Nanobody design against Mini-ribonuclease 3

The target was Mini-ribonuclease 3 from a Clostridiales bacterium.

Target sequence: MESKDATQLNSLTLAFLGDAVFTLFVREKLVTEHDCKSGRLHKMASDYVCAASQARMLEGITPVLTEEEKEVARRCRNCHNPSHAKNAALSDYKKATALEGVLGFLRLTGQNERLNELMNKCTGIIDGGNGNE

Starting nanobody, numbered sequentially along the chain: QVQLVESGGGLVRTGGSLRLSCAASGSILGISSVKWYRQAPGLQREWIATIENDGRTYYASSVEGRFTGSRENEETVYLYLNNLEPEDTAVYYCEVFDFDTIDFYWGQGTQVTVSS

Folding the sequences together gives this model.
């Protein structure tokens, strides 16, 4: 799908795909790196895919986003909440949706090398603590 | 545009304490992480602290145990500087993430000078 056509998609559609894409990436990483039971793998995965962690990821990768990716993030940030983000939990959810929107966009437009680059940076932020050094 | 104002700097003796403030209009600090940096003359800007929007805090090893960050409210974040040493002399900056623009913004800085 061409990037122009993908930017016309509903932001919920992009975030819907991005959620699956990132979850798959995380699960592949964990299975590759660990030899443990599936219950423990699910707990470890939640550390990456929860809204709070994804909010930190969006902030941490923002310095390396392209203008096109930032535009997608801006469009996706408002897809769920009519009352605006007034508290930390709601703000985290909107940031997570914006991140997932960018990842979904990159997937739909076939930008797989860029997608993997960003997803690696995202997991690195969680693995390294705050990622602000 | 986001407007940030750092304040609370000044001249203090070794072992002294200061409270720095990062203030912004509106509720941006209530929904954004706040990072503190400092820059001493002739050196590169150094990250020293992060105060997450949920209250979690992280510190560089150079200041951990001496500096404490906290949120006062949606418009103000504090950085408490304790047991100050001459090496802490710098201009201190706060940085916030602006979710509307998907970018970071800095304040103008506040000078901290620690005398022996």
């Amino acid at each position: 799908m061409e990037s122009k056509d993908a930017t016309q998609l509903n932001s919920l559609t992009l975030a819907f795909l991005g959620d699956a894409v990132f979850t798959l990436f995380v699960r592949e990483k964990l299975v590759t790196e660990h030899d443990c039971k599936s219950g423990r793998l699910h707990k470890m995965a939640s550390d990456y895919v929860c809204a709070a962690s994804q909010a930190r990821m969006l902030e941490g990768i923002t310095p390396v986003l392209t203008e096109e990716e930032k535009e997608v993030a801006r469009r996706c940030r408002n897809c769920h909440n009519p009352s605006h983000a007034k508290n930390a939990a709601l703000s985290d959810y909107k940031k997570a949706t914006a991140l997932e929107g960018v990842l979904g966009f990159l997937r739909l437009t076939g930008q797989n090398e860029r997608l993997n680059e960003l997803m690696n940076k995202c997991t690195g932020i969680i693995d390294g603590g705050n990622g602000n050094e | 545009q986001v407007q940030l104002v750092e304040s609370g700097g000044g001249l203090v003796r070794t072992g002294g304490s200061l409270r720095l403030s990062c203030a912004a209009s509106g509720s941006i600090l209530g929904i954004s992480s706040v990072k503190w940096y400092r820059q001493a003359p002739g050196l590169q800007r150094e990250w020293i602290a992060t105060i997450e929007n949920d209250g979690r805090t992280y510190y560089a090893s150079s200041v951990e145990g001496r500096f404490t960050g906290s949120r006062e409210n949606e418009e103000t974040v504090y950085l408490y500087l304790n047991n100050l040493e001459p090496e802490d002399t710098a201009v201190y900056y706060c940085e916030v993430f602006d979710f509307d623009t998907i970018d970071f913004y800095w304040g103008q800085g506040t000078q901290v000078t620690v005398s022996s």

All structures and effects described here came from computation, and none was measured in an experiment.

Round 1. The binder mutation p.Phe97Asn replaced a CDR3 ring that lay against target Glu59, Thr62 and Lys95. Predicted affinity fell, and the starting design remained the parent. The variant could not be placed reliably on the target. A small polar amide was probably a poor cover for the nonpolar parts of those side chains.

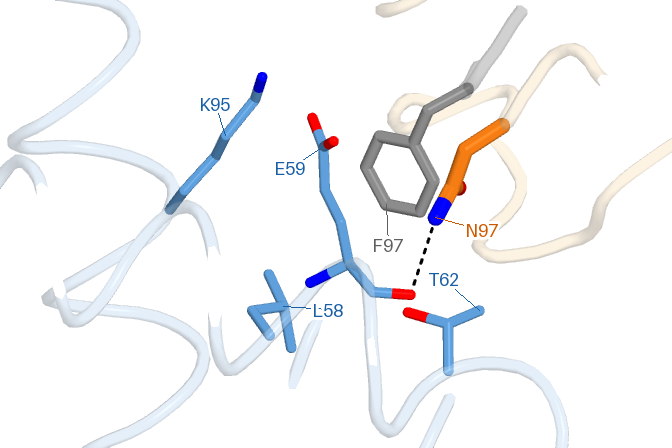
The p.Phe97Asn site, with the old side chain in gray, the new one in orange, and target Leu58, Glu59, Thr62 and Lys95 in blue. These views use one predicted model apiece and draw its polar contacts as dashes; the discussion ignores those that don't recur across predictions.

Round 2. This round combined p.Ser33Lys, p.Tyr58Gln, p.Ile102Asn and p.Asp103Tyr. On the target, the serine had hydrogen-bonded to Glu59, the tyrosine had touched Asn130, the isoleucine had rested on Lys70, Ala73 and Arg74, and the aspartate had formed a salt bridge with Lys70. The set was expected to hurt and was dropped. No dependable complex emerged. Losing both hydrophobic contact and charge pairing around target Lys70 may have contributed, though no mutation was isolated.

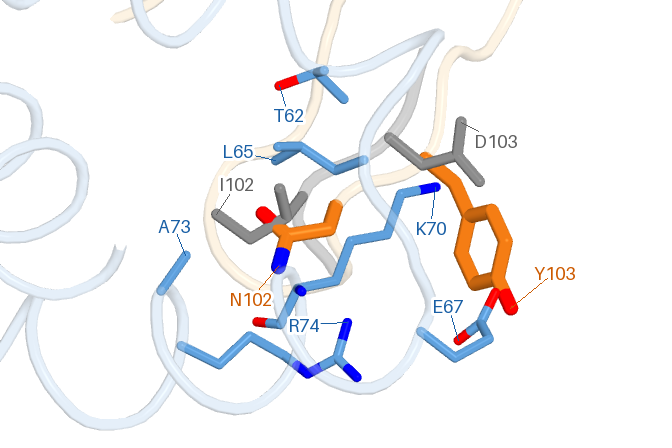
The p.Ile102Asn and p.Asp103Tyr sites, superposed near target Glu67, Lys70, Ala73 and Arg74.

Round 3. With p.Asp103Glu, the CDR3 acid paired with target Lys70 grew by one methylene. Predicted affinity was essentially unchanged, so the parent stayed. The glutamate kept the salt bridge but approached the like charge of target Glu67, perhaps offsetting any benefit of its reach. Binder Thr50 moved its hydrogen bond from target Asn132 to the Gly131 backbone, and binder Asn53 left target Ala88.

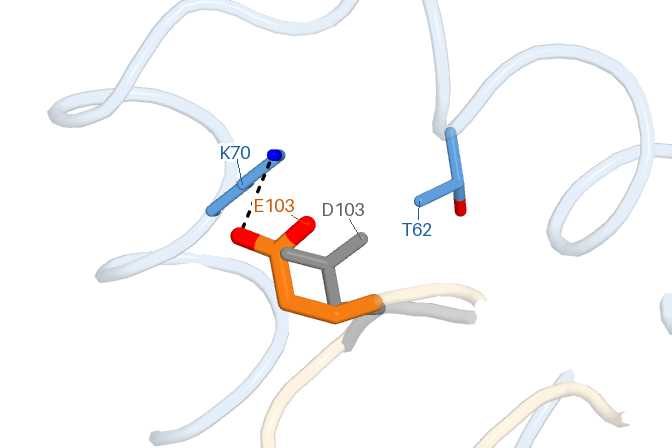
The p.Asp103Glu mutation beside target Thr62 and Lys70.

Round 4. The CDR3 mutation p.Phe99Leu changed a residue nestled among target Leu58, Arg77, Lys94, Lys95 and Ala98. It was predicted to boost binding greatly, and the variant became the parent. Leucine retained only the Arg77, Lys94 and Lys95 contacts, but its neighbors rearranged. Binder Asp100 traded a backbone hydrogen bond to target Arg77 for a salt bridge, while binder Asn53 and the Ile102 backbone gained hydrogen bonds to target Ser91 and Lys70, respectively. Binder Ile31 and Thr50 lost theirs to target Lys95 and Asn132. The smaller hydrophobe probably let the loop settle better along the basic side chains.

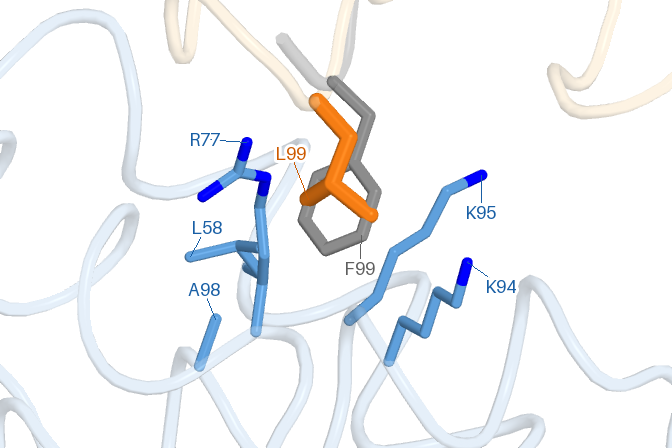
The p.Phe99Leu mutation among target Leu58, Arg77, Lys94, Lys95 and Ala98.

Round 5. The p.Asp103Glu mutation was tried on the Leu99 parent, where the aspartate still paired with target Lys70. It was expected neither to help nor to hurt, and was not kept. Glutamate preserved the bridge and lay along the lysine, but sat near target Glu67, and binder Ile102 lost its backbone hydrogen bond to Lys70. These changes may have canceled out.

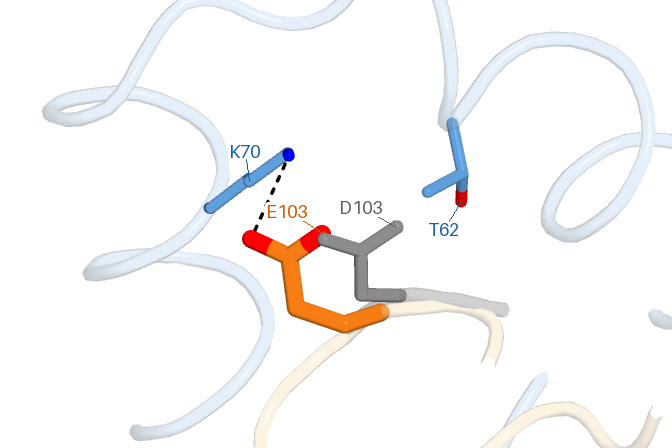
The p.Asp103Glu site with target Thr62 and Lys70.

Round 6. In CDR2, p.Tyr58Gly removed a ring that leaned on target Asn130 and Gly131. Predicted affinity held about level, and the parent was retained. Glycine made no lasting contact, and binder Ser33 lost its hydrogen bond to target Glu59. Contact between the ring and the target's C-terminal tail apparently contributed little.

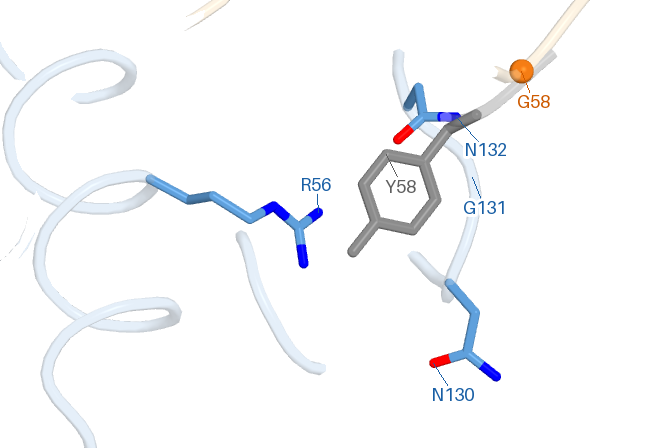
The p.Tyr58Gly mutation near target Arg56, Asn130, Gly131 and Asn132.

Round 7. At the base of CDR3, p.Glu95Val replaced an acid that had no consistent contact with the target. Predicted affinity rose, making this the new parent. Valine had no consistent contact either, and the only addition was binder Ile31 touching target Asn87. The contacts did not explain the gain, although a strand-favoring, uncharged residue might have supported the loop better.

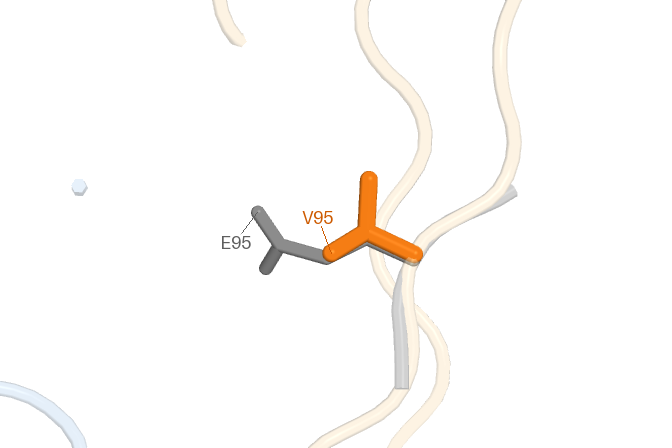
The p.Glu95Val mutation, with no target residue close enough to be drawn.

Round 8. The mutations were p.Ser33Tyr, p.Glu52Tyr, p.Tyr58Leu and p.Ile102Thr. In that order, the old residues had supplied a hydrogen bond to target Glu59, a salt bridge to Arg56, contact with Asn130, and contact with Lys70, Ala73 and Arg74. Together they were predicted to diminish binding severely and were discarded. The nanobody docked differently: Tyr33 met target Asp127 and Gly128, Tyr52 grazed Asp127 and Gly131, Leu58 reached His34, and Thr102 engaged Lys121 and Ile125. These contacts seemed a poor substitute for the original site, but no single mutation could be blamed.

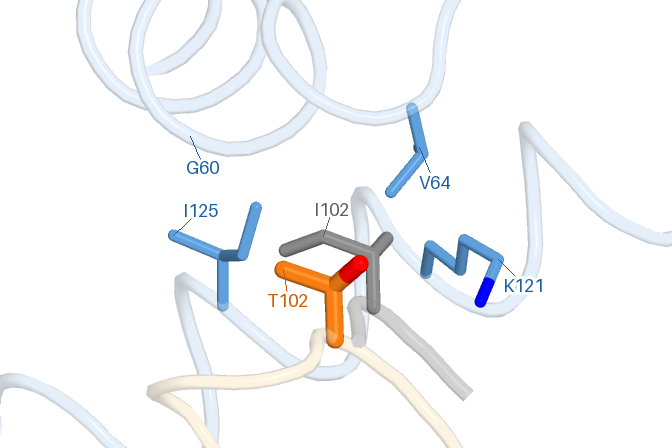
The p.Ile102Thr site, superposed near target Gly60, Val64, Lys121 and Ile125.

Round 9. The p.Glu52Asp mutation shortened the CDR2 acid that lay against target Arg56 and formed a salt bridge with it. There was little movement in predicted affinity, and the parent stood. Aspartate no longer held the target, but the binder's own Arg56 also ceased to crowd target Arg56. Either the bridge was worth little, or relief of that repulsion compensated for it.

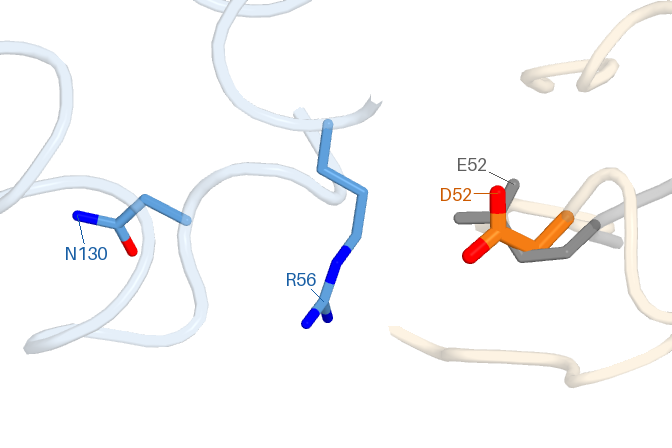
The p.Glu52Asp mutation near target Arg56 and Asn130.

Round 10. This variant carried p.Ile31Leu, p.Tyr58Lys, p.Ile102Tyr and p.Phe104Trp. Binder Ile31 had contacted target Asn87 and Ser91, and Tyr58 had touched Asn130. Binder Ile102 had covered target Lys70, Ala73 and Arg74, with Phe104 over Glu59, Thr62 and Pro63. Predicted affinity fell sharply, leaving the parent in place. The model found no convincing binding arrangement. Bulkier rings in CDR3 may have crowded the target helices, though the other mutations could also have mattered.

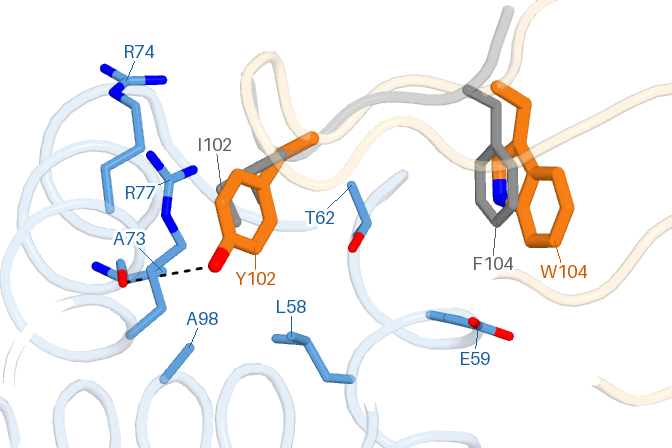
The p.Ile102Tyr and p.Phe104Trp sites near target Glu59, Thr62, Ala73, Arg74 and Arg77.

Round 11. The CDR3 residue changed by p.Thr101Arg had hydrogen-bonded through its backbone to target Arg74. The predicted effect on binding was negligible, and the mutation was set aside. Arginine kept the same bond, which probably explained the tolerance, since it needed no particular side chain. Binder Thr50 regained its hydrogen bond to target Asn132, and the Arg56 residues of binder and target moved apart.

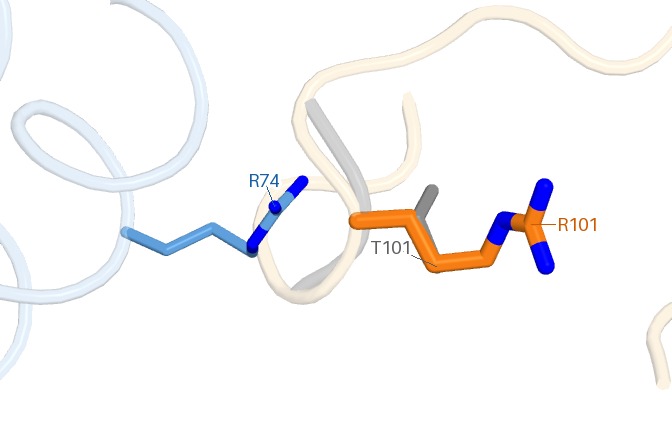
The p.Thr101Arg mutation beside target Arg74.

Round 12. Here p.Lys35Ser accompanied p.Phe97Arg, p.Asp100Glu and p.Phe104Ile. The lysine had only brushed target Glu59, Gly131 and Asn132, and the aspartate had paired with Arg77. Between them, the phenylalanines had covered target Leu58, Glu59, Thr62, Pro63 and Lys95. The combination was expected to hurt badly and was not adopted. Its placement was too uncertain to assign contacts. A positive charge at binder position 97, near target Leu58 and Lys95, was one plausible cause.

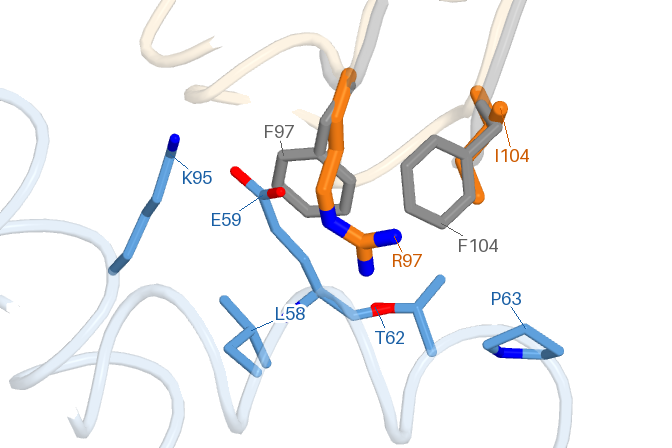
The p.Phe97Arg and p.Phe104Ile sites, superposed near target Leu58, Glu59, Thr62, Pro63 and Lys95.

Round 13. The set comprised p.Ser33Ala, p.Phe97Val, p.Leu99Ala and p.Asp103Gly. The serine and aspartate had made polar links to target Glu59 and Lys70. Binder Phe97 had lain on target Leu58, Glu59, Thr62 and Lys95, and Leu99 on Arg77, Lys94 and Lys95. A steep fall in predicted affinity left the parent unchanged. No trustworthy complex was obtained. Every side chain had shrunk, so the combined loss of packing and polar links was a likely reason.

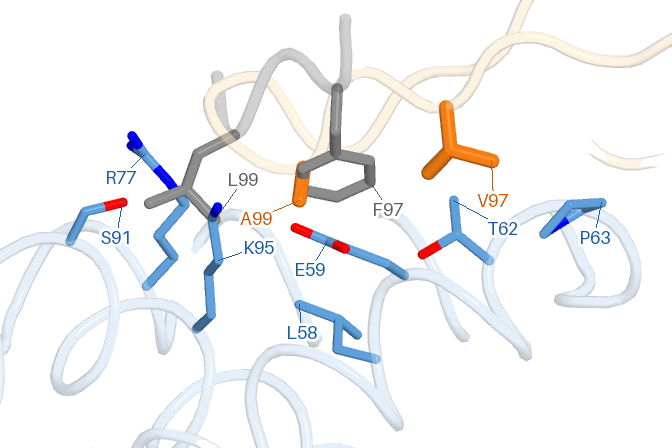
The p.Leu99Ala and p.Phe97Val sites near target Leu58, Glu59, Thr62, Arg77 and Lys95.

Round 14. In CDR2, p.Glu52His and p.Asn53Ala replaced the partners of target Arg56 and of Ala88 and Ser91. In CDR3, p.Phe97Gln and p.Leu99Glu replaced the hydrophobes that together touched target Leu58, Glu59, Thr62, Arg77, Lys94 and Lys95. The group was predicted to diminish binding greatly and was rejected. The docking remained unresolved. Although not isolated, the polar CDR3 replacements may have been costly to bury, even with basic target residues nearby.

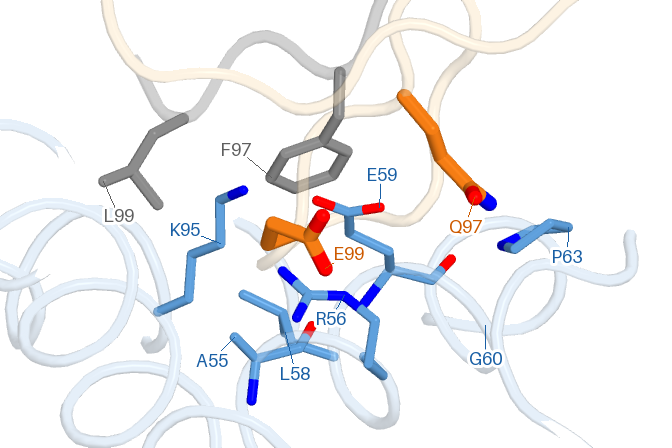
The p.Leu99Glu and p.Phe97Gln sites, superposed near target Leu58, Glu59, Pro63 and Lys95.

Round 15. CDR3 received p.Phe97Ile, p.Thr101Arg, p.Asp103Glu and p.Phe104Ser. Both phenylalanines had touched target Glu59 and Thr62, with Phe97 also reaching Leu58 and Lys95, and Phe104 reaching Pro63. The threonine backbone had bonded to target Arg74, and the aspartate had paired with Lys70. Predicted affinity rose, and all the mutations were carried forward. The nanobody shifted, with Ile97 settling on target Glu59, Thr62 and Pro63 while Ser104 only skimmed the surface. Binder Arg101 kept the backbone bond, and Glu103 bridged both target Lys70 and Arg74, though still near Glu67. Binder Lys35 gained contacts with target Glu59 and Asn132, and binder Tyr37 with Pro63. Binder Ile31 left target Asn87, and Leu99 stopped resting against Arg77 and Lys94. Since p.Thr101Arg and p.Asp103Glu had each been neutral alone, removing the rings may have allowed a closer fit, but credit belonged to the combination.

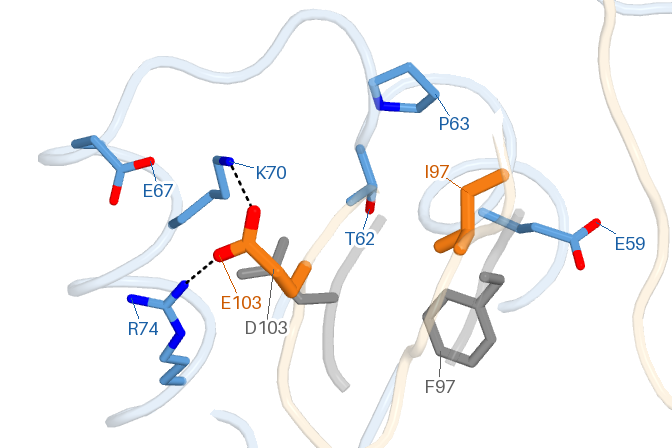
The p.Phe97Ile and p.Asp103Glu sites, superposed near target Glu59, Thr62, Pro63, Glu67, Lys70 and Arg74.

The round 15 design was the best overall, with a confidently modelled interface and predicted affinity far above the start. It carried p.Glu95Val, p.Phe97Ile, p.Phe99Leu, p.Thr101Arg, p.Asp103Glu and p.Phe104Ser.

Final sequence: QVQLVESGGGLVRTGGSLRLSCAASGSILGISSVKWYRQAPGLQREWIATIENDGRTYYASSVEGRFTGSRENEETVYLYLNNLEPEDTAVYYCVVIDLDRIESYWGQGTQVTVSS

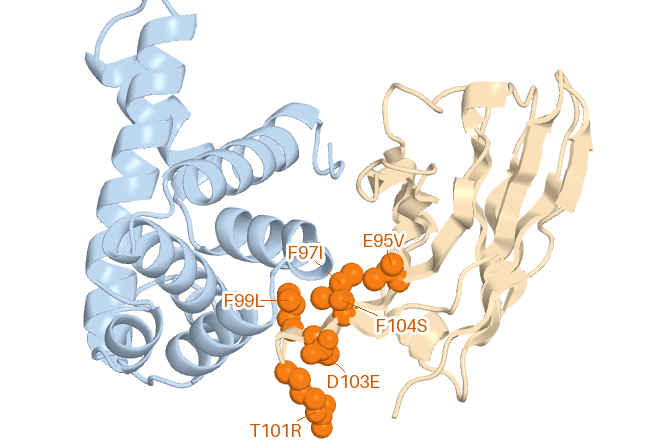
The whole final complex, with the target in pale blue, the binder in pale orange and side chains that differ from the start as orange spheres.

The predictions favored a CDR3 that laid medium-sized hydrophobes against the target's helices. Binder Leu99, the largest isolated gain, ended up on target Leu58, Glu59 and Lys95. Binder Ile97 covered target Glu59, Thr62 and Pro63, with Val95 also reaching Pro63, while Ile102 lay along Lys70, Ala73, Arg74 and Arg77. Acids at binder positions 100 and 103 complemented target Arg77 and the Lys70 and Arg74 pair. Binder position 101 worked through its backbone and accepted threonine or arginine, while position 104 took serine as part of the accompanying CDR3 changes. Outside CDR3, the binder's Tyr58 ring and Glu52 salt bridge each appeared dispensable.

The clearest thing the predictions disfavored was a polar residue at binder position 97, shown directly for asparagine. Tested only in combinations, and so less certain, were the warnings against shrinking positions 97 and 99 to valine and alanine, putting a charge at 99, replacing Ile102 with a polar or aromatic residue, and removing the acid at 103.